# Minibinder variants against an AsnC/Lrp ligand binding domain protein

The target is the transcription regulator AsnC/Lrp ligand binding domain-containing protein from Candidatus Verstraetearchaeota.

Target sequence: MVLACVLVFCEPGKFEEVLRNVKELQFVKRAFSVLGRCDVVAEIDAPTLEQVGLTVYEIARIDGVTSTETLVETIM

Starting binder sequence: SPSIFVYELEQQAFKTALENGYKAEDDNNIIVKIFFFKKDGKLYLVVTVFILDDNKKPKGIVEVEGVVDGDKHKITKITVEKLN

Computed backbone of the complex, before any changes:
């Protein structure tokens, strides 16, 4: 089990669409919008670091995402 | 594929850490960051592995940078920084 937190930075006016798309990803446990440093926060719970990396890649590719920063909490 | 490339960077970071004397069996003393950003139609990615001492303070950093440009991808930079 690998837990990660993803800070998602969005183009102006895109955070709601980005949030909806992030929530649909397989290993995203929950996601929510924030006011502050970033626009969306996603919590990933995946079996392997490989799957965390793939999930973060999928987030980064979403239309309206400009950048992401991920901190991996637990590694086997 | 570009999704496999993220895994390649992760593996390269751990390989580089081991080559520089950082033990993998000490997994409670490792932090991994993954950073993506888009620029000029390309997707840039950085995997950073922090090696911690017993007080949870960084003693070494391994950073692997890469770029995805359409169907092409490559590792562009590997750095190691000793903090102690």
């Amino acid at each position: 089990m690998v837990l990660a937190c993803v800070l998602v930075f969005c183009e102006p006016g895109k955070f709601e669409e980005v949030l909806r798309n992030v929530k649909e990803l397989q290993f995203v446990k929950r996601a929510f919008s924030v006011l502050g440093r970033c626009d969306v926060v996603a919590e990933i719970d995946a079996p392997t670091l490989e799957q965390v990396g793939l999930t973060v890649y999928e987030i980064a590719r979403i239309d309206g995402v400009t950048s992401t920063e991920t901190l991996v909490e637990t590694i086997m | 594929s570009p999704s496999i490339f993220v895994y390649e960077l992760e593996q390269q970071a751990f390989k580089t850490a081991l080559e520089n004397g950082y033990k993998a069996e000490d997994d409670n003393n490792i932090i991994v960051k993954i950073f993506f950003f888009k620029k000029d139609g390309k997707l840039y990615l950085v995997v950073t592995v922090f090696i911690l001492d017993d007080n949870k303070k960084p003693k070494g950093i391994v950073e692997v940078e890469g770029v995805v440009d359409g169907d092409k991808h490559k590792i562009t930079k590997i750095t190691v920084e000793k903090l102690n």

All structures and outcomes here are computed predictions, and none has been tested by experiment.

Design 1. E10S shortens Glu10, which lies in the binder's first helix and rests against target Leu49. Predicted affinity falls, and the starting design remains the incumbent. The variant cannot be placed reliably on the target, but serine may be too short to cover Leu49 as the glutamate's carbon stem does.

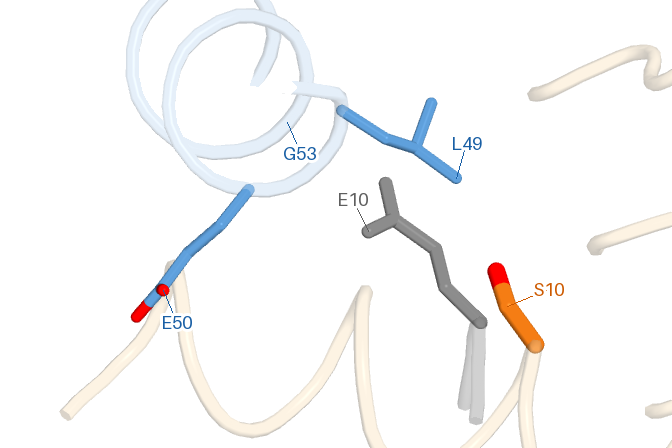
E10S is shown with the old side chain in gray, the new one in orange, and target Leu49, Glu50 and Gly53 in blue. Dashes in these pictures mark polar contacts in a single prediction; the discussion ignores those that don't recur across predictions.

Design 2. E10W puts a large aromatic ring in place of the same glutamate beside target Leu49. Binding is likely worse, and the replacement is dropped. Again no dependable pose emerges. Taken with serine, tryptophan suggests that this site favors a side chain of intermediate size.

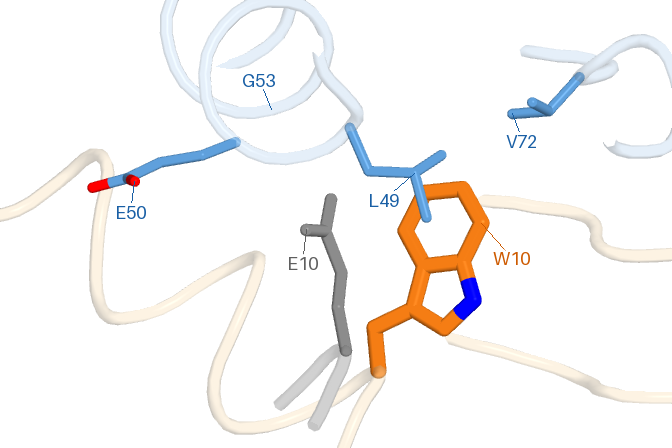
E10W is shown with target Leu49, Glu50, Gly53 and Val72.

Design 3. I31M replaces Ile31, a residue of the binder's first strand that only grazes target Leu71. Predicted binding is essentially unaffected, so the incumbent stays. Methionine lies more fully against Leu71, but the cost of ordering its flexible side chain may cancel the benefit.

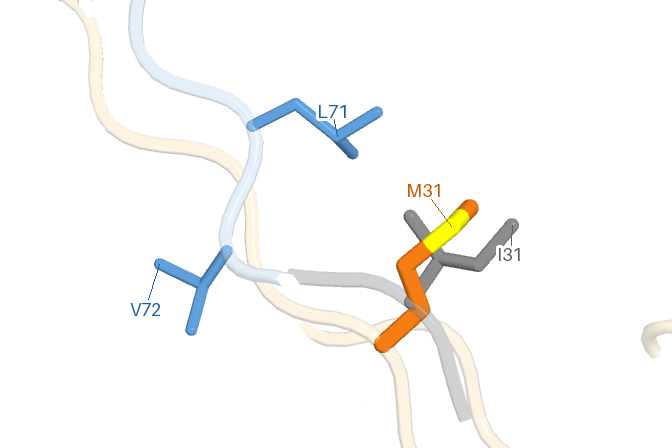
I31M appears beside target Leu71 and Val72.

Design 4. Y7K and K38L come together. Binder Tyr7 leans on target Glu50, while binder Lys38 hydrogen-bonds to the backbone of target Ala60, Ile62 and Val65 and pairs its own backbone with Thr66. Relative to the incumbent, the modelled interaction is far weaker, and neither replacement is kept. No reliable pose is available. Leucine has no amine to donate hydrogen bonds, a plausible cause, although Y7K may share the blame.

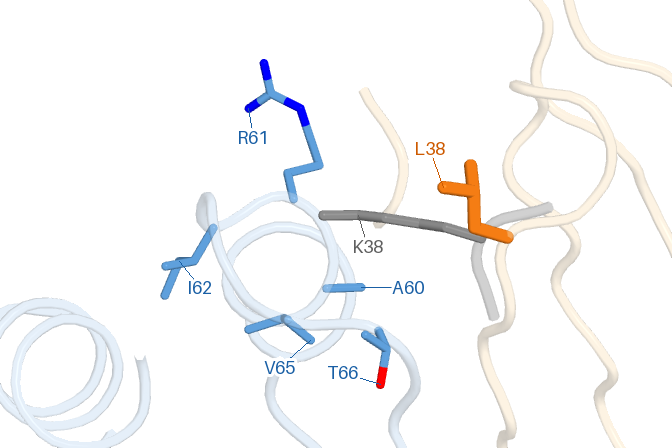
K38L is laid onto the earlier design's pose, with target Ala60, Arg61, Ile62, Val65 and Thr66.

Design 5. F37L trims Phe37, which sits on the binder's first strand against target Ser67. Predicted affinity rises above the incumbent's, and F37L is carried forward. Leucine only brushes target Thr66 and Ser67, so the contacts do not explain the gain; perhaps the ring is an awkward fit beside these small polar residues.

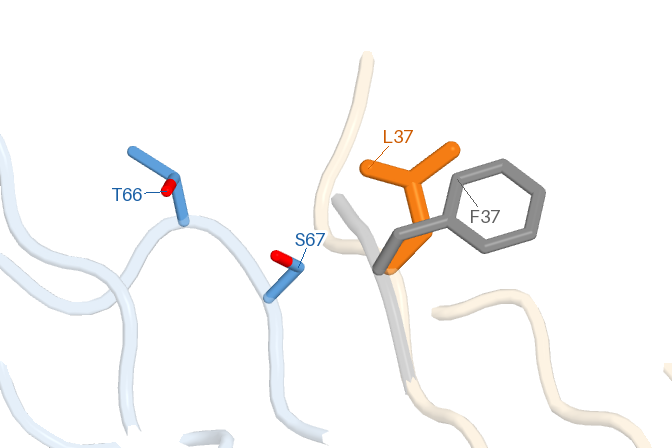
F37L is shown next to target Thr66 and Ser67.

Design 6. V32I and F35R both alter the first strand. Binder Val32 pairs its backbone with target Val72 and touches Val72 and Ile75, while binder Phe35 skims target Ser67, Thr68 and Glu69. Computed binding is far stronger, making this the incumbent. Ile32 keeps those contacts and reaches target Leu49, as binder Tyr7 now does, and Arg35 lies against target Glu69. A fuller hydrophobic cluster and a positive charge near the glutamate could both help, but their shares cannot be separated.

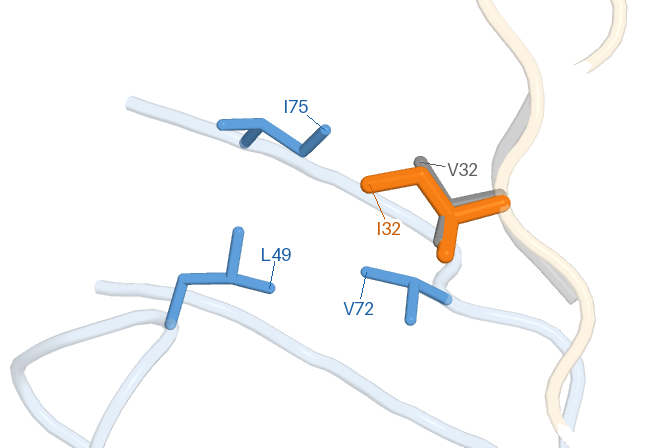
V32I is shown among target Leu49, Val72 and Ile75.

Design 7. S3G removes the side chain of Ser3, which meets target Tyr57 from the binder's opening loop. Predicted affinity is about level, and serine stays. Glycine makes only glancing contact with target Gly53, Leu54 and Tyr57, suggesting that the serine contact is worth little.

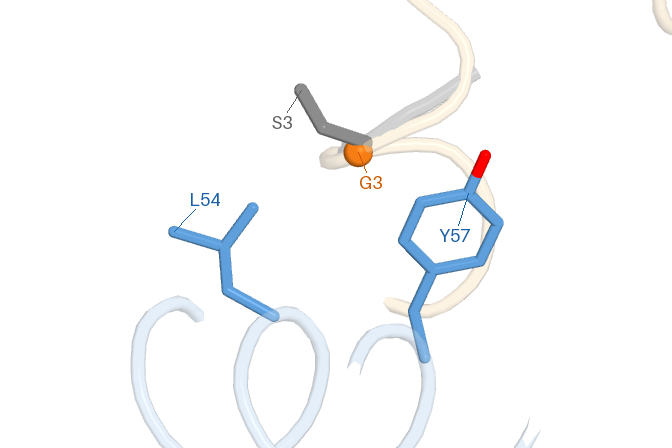
S3G appears with target Leu54 and Tyr57.

Design 8. I34L moves the branch point of binder Ile34, which touches target Thr70 and pairs with its backbone. Binding is expected to be much worse, so isoleucine is retained. Leucine preserves both interactions, yet binder Tyr7 loses target Leu49, and binder Ile30 and Ile32 lose target Ile75. Beta-branched isoleucine favors strands and may hold this one in a position that supports contacts farther away.

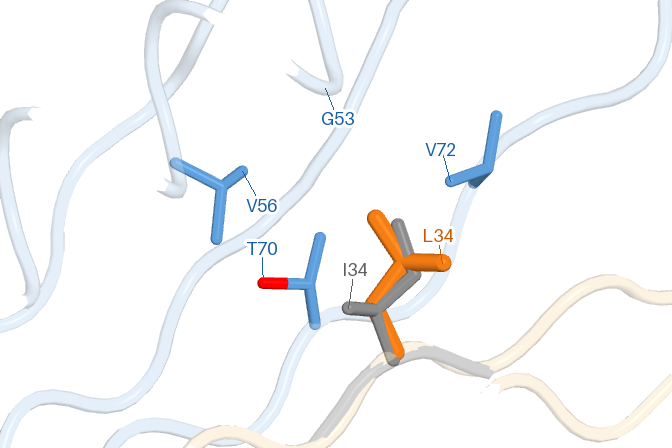
I34L is shown with target Gly53, Val56, Thr70 and Val72.

Design 9. I30H and K33G replace binder Ile30, which rests on target Ile75, and binder Lys33, which lightly touches target Glu69 and Thr70. The prediction is far poorer binding, and the pair is discarded. His30 shifts to target Thr74, hydrogen-bonding through its own backbone, while Gly33 grazes target Thr70 and Leu71. Binder Phe14 and Ile32 lose target Leu49 and Ile75, respectively. Glycine may loosen the strand and histidine sacrifices hydrophobic character; either could matter.

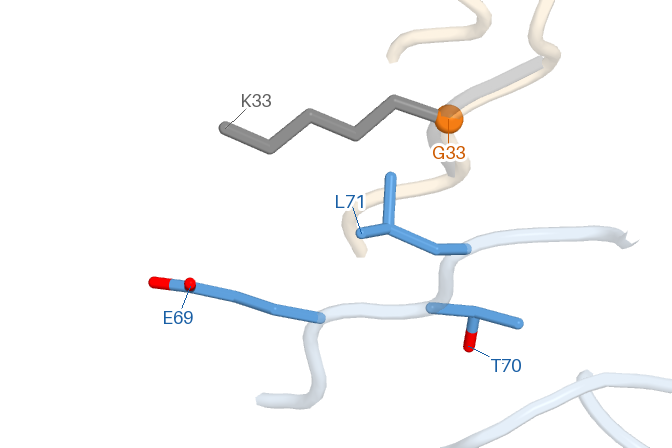
K33G is shown opposite target Glu69, Thr70 and Leu71.

Design 10. P2V and L43I change two binder residues that contact target Tyr57, Pro2 in the opening loop and Leu43 in the second strand. They weaken the modelled interaction, and the incumbent stands. Val2 still meets Tyr57, but Ile43 scarcely reaches it or target Arg61, and binder Ile30 loses target Ile75. Looser packing against the target helix is a possible cause, as is the loss of proline's rigidity.

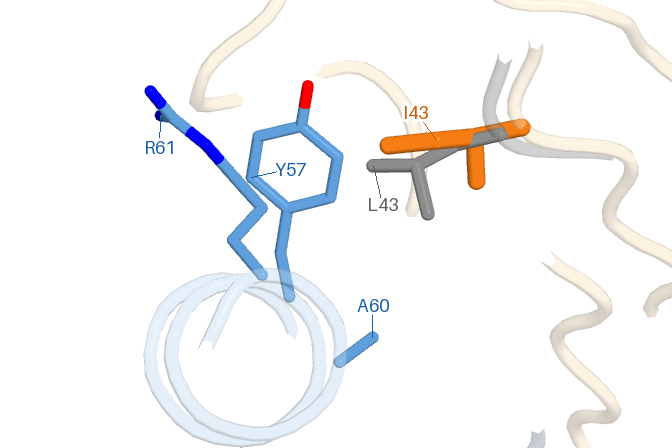
L43I appears near target Tyr57, Ala60 and Arg61.

Design 11. L37D introduces a charge at binder Leu37, which brushes target Thr66 and Ser67. Predicted affinity stays level with the incumbent's, and leucine is kept. Aspartate makes the same faint contacts, so the earlier gain here probably reflects removal of phenylalanine more than any need for leucine.

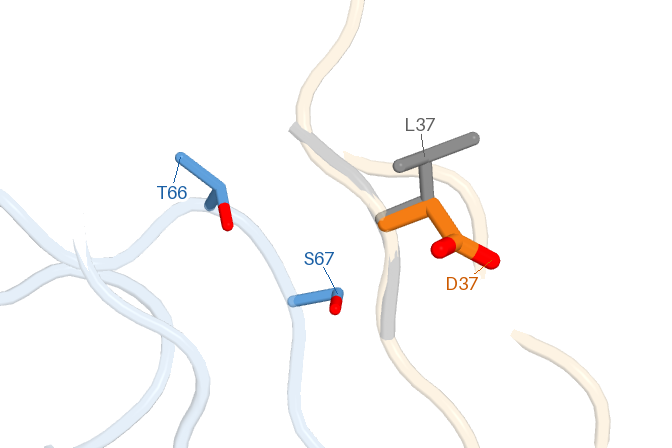
L37D is shown beside target Thr66 and Ser67.

Design 12. F36S removes the ring of binder Phe36, which lies against target Val56, Tyr57 and Ala60 while its backbone pairs with Thr68. Computed binding is stronger than the incumbent's, and F36S is adopted. Serine keeps the pairing and adds hydrogen bonds to the backbone and side chain of Thr68. Binder Val6, Ile34 and Leu43 gain contact with target Tyr57, Val56 and Arg61, respectively, though binder Ile30 and Ile32 leave target Ile75. The small polar residue may both secure the strand and let its neighbors settle closer.

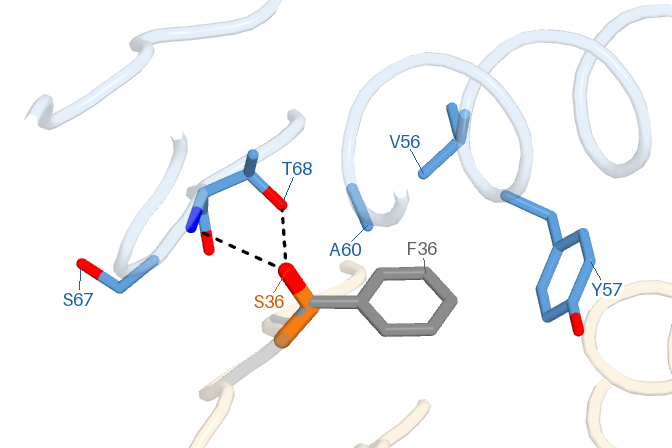
F36S is shown with target Val56, Tyr57, Ala60, Ser67 and Thr68.

Design 13. P2M and I4L alter the binder's opening loop, where Pro2 now only skims target Tyr57 and Ile4 rests on target Leu54. Predicted affinity is about equal, and neither is carried forward. Met2 remains marginal, while Leu4 adds target Glu50 with no evident benefit, perhaps because this loop is only loosely held.

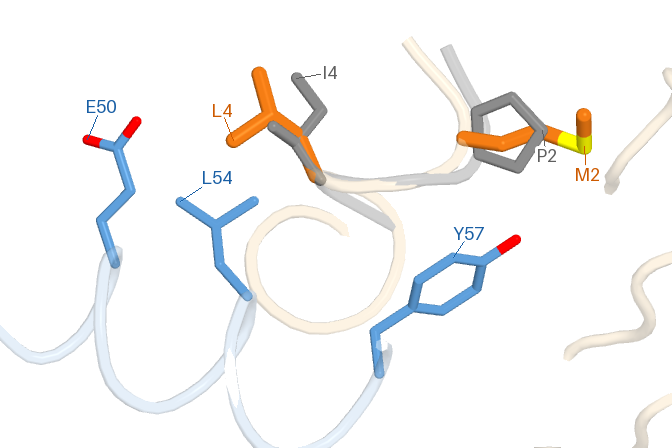
I4L and P2M appear with target Glu50, Leu54 and Tyr57.

Design 14. I31T makes binder Ile31, still grazing target Leu71, smaller and more polar. Binding is likely unchanged, and the incumbent holds. Threonine lightly touches target Leu71 and Val72, and binder Leu43 loses target Arg61. With methionine also neutral, this side chain seems to contribute little.

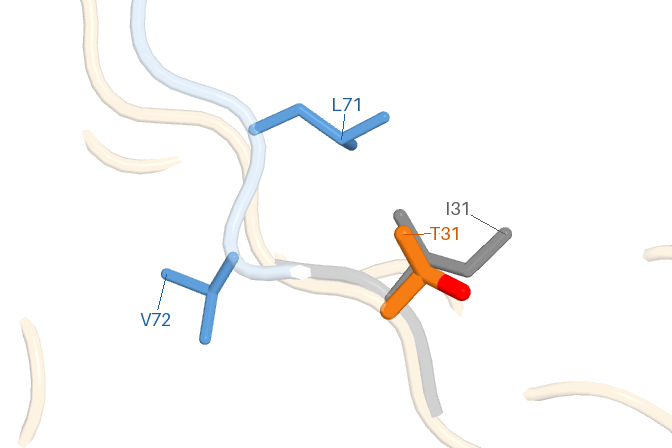
I31T is shown next to target Leu71 and Val72.

Design 15. D27E lengthens Asp27, which contacts target Ile75 from the binder's second helix. Predicted binding is much the same, so aspartate stays. Glutamate keeps the charge but hardly reaches Ile75, suggesting that this contact is dispensable.

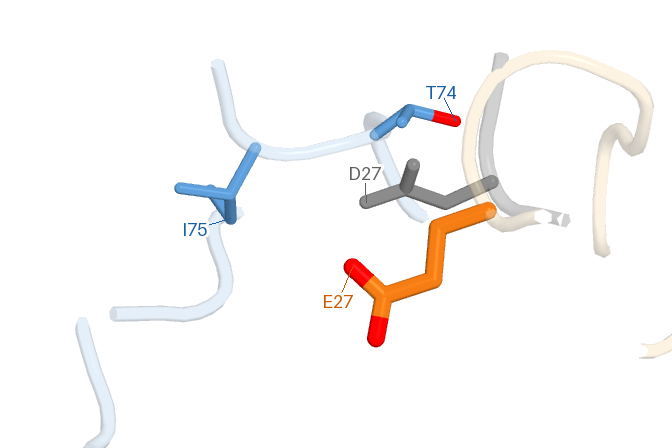
D27E is shown near target Thr74 and Ile75.

Design 16. S3M places a long hydrophobic side chain at binder Ser3, next to target Tyr57. The modelled interaction is neither stronger nor weaker, and the incumbent is unchanged. Methionine meets target Leu54 instead. As with glycine, the result points to a tolerant position.

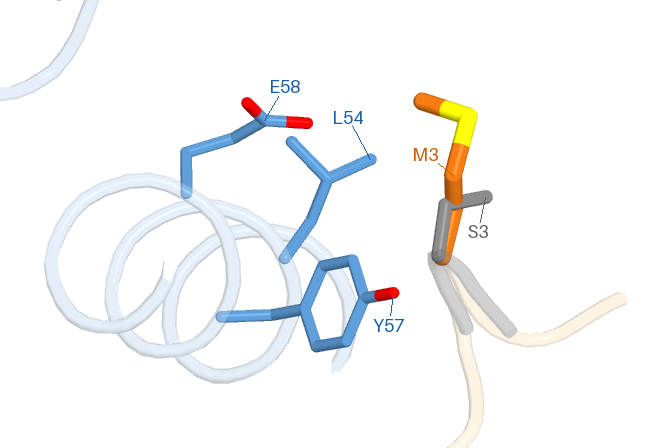
S3M appears with target Leu54, Tyr57 and Glu58.

Design 17. E10I and D27L replace two acidic binder residues, Glu10 against target Leu49 and Asp27 against target Ile75. Predicted affinity climbs above the incumbent's, and both are kept. Ile10 stays on Leu49, Leu27 just reaches target Met76, and binder Lys33 gains target Leu71. A medium-sized hydrophobic residue plausibly suits Leu49 better than glutamate, serine or tryptophan, but E10I is not tested alone and cannot take sole credit.

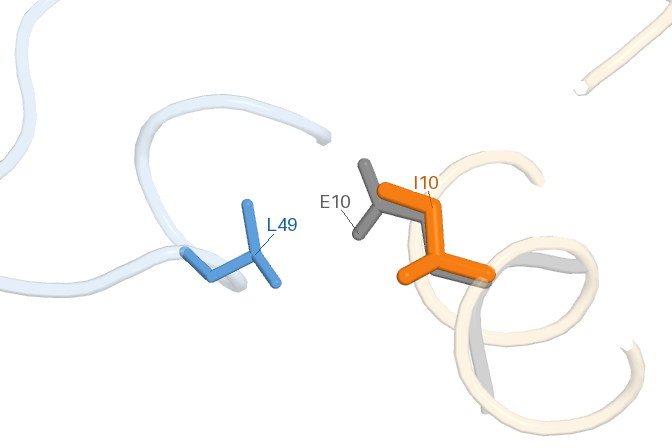
E10I is shown against target Leu49.

The best design overall is design 17, which carries E10I, D27L, V32I, F35R, F36S and F37L. It is predicted to bind far better than the start, with a confidently modelled interface.

Final binder sequence: SPSIFVYELIQQAFKTALENGYKAEDLNNIIIKIRSLKKDGKLYLVVTVFILDDNKKPKGIVEVEGVVDGDKHKITKITVEKLN

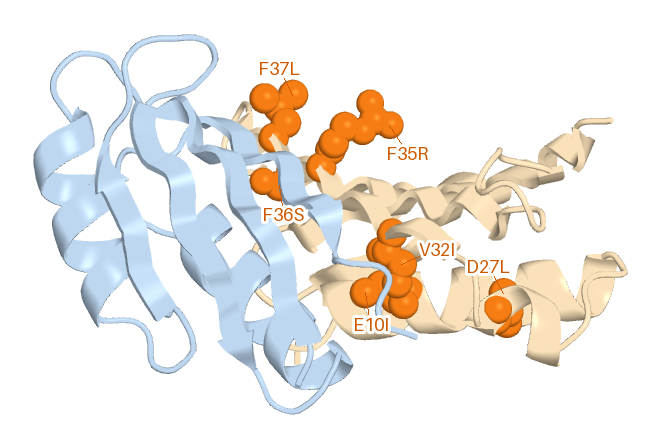
The final complex is shown with the target in pale blue, the binder in pale orange, and side chains that differ from the start as orange spheres.

The predictions favor a binder strand that extends the target's sheet, pairing binder positions 32, 34, 36 and 38 with target Val72, Thr70, Thr68 and Thr66. Along that strand they prefer isoleucine at 34 and a small hydrogen-bonding serine at 36. Isoleucine at 32, lysine at 38 for the target's backbone, and positive residues at 33 and 35 near target Glu69 are also favored, though only on the evidence of paired replacements.

Around the strand, the favored design covers target Leu49 with binder Tyr7, Ile10, Phe14 and Ile32, and target Tyr57 with binder Val6, Leu43 and the opening loop. Binder positions 3 and 31 appear tolerant, and 37 accepts leucine or aspartate. The predictions argue against phenylalanine at 36 or 37, leucine at 34, and very small or very bulky residues at 10. Less certainly, they also discourage glycine within the pairing strand and replacement of binder Lys38 or Leu43.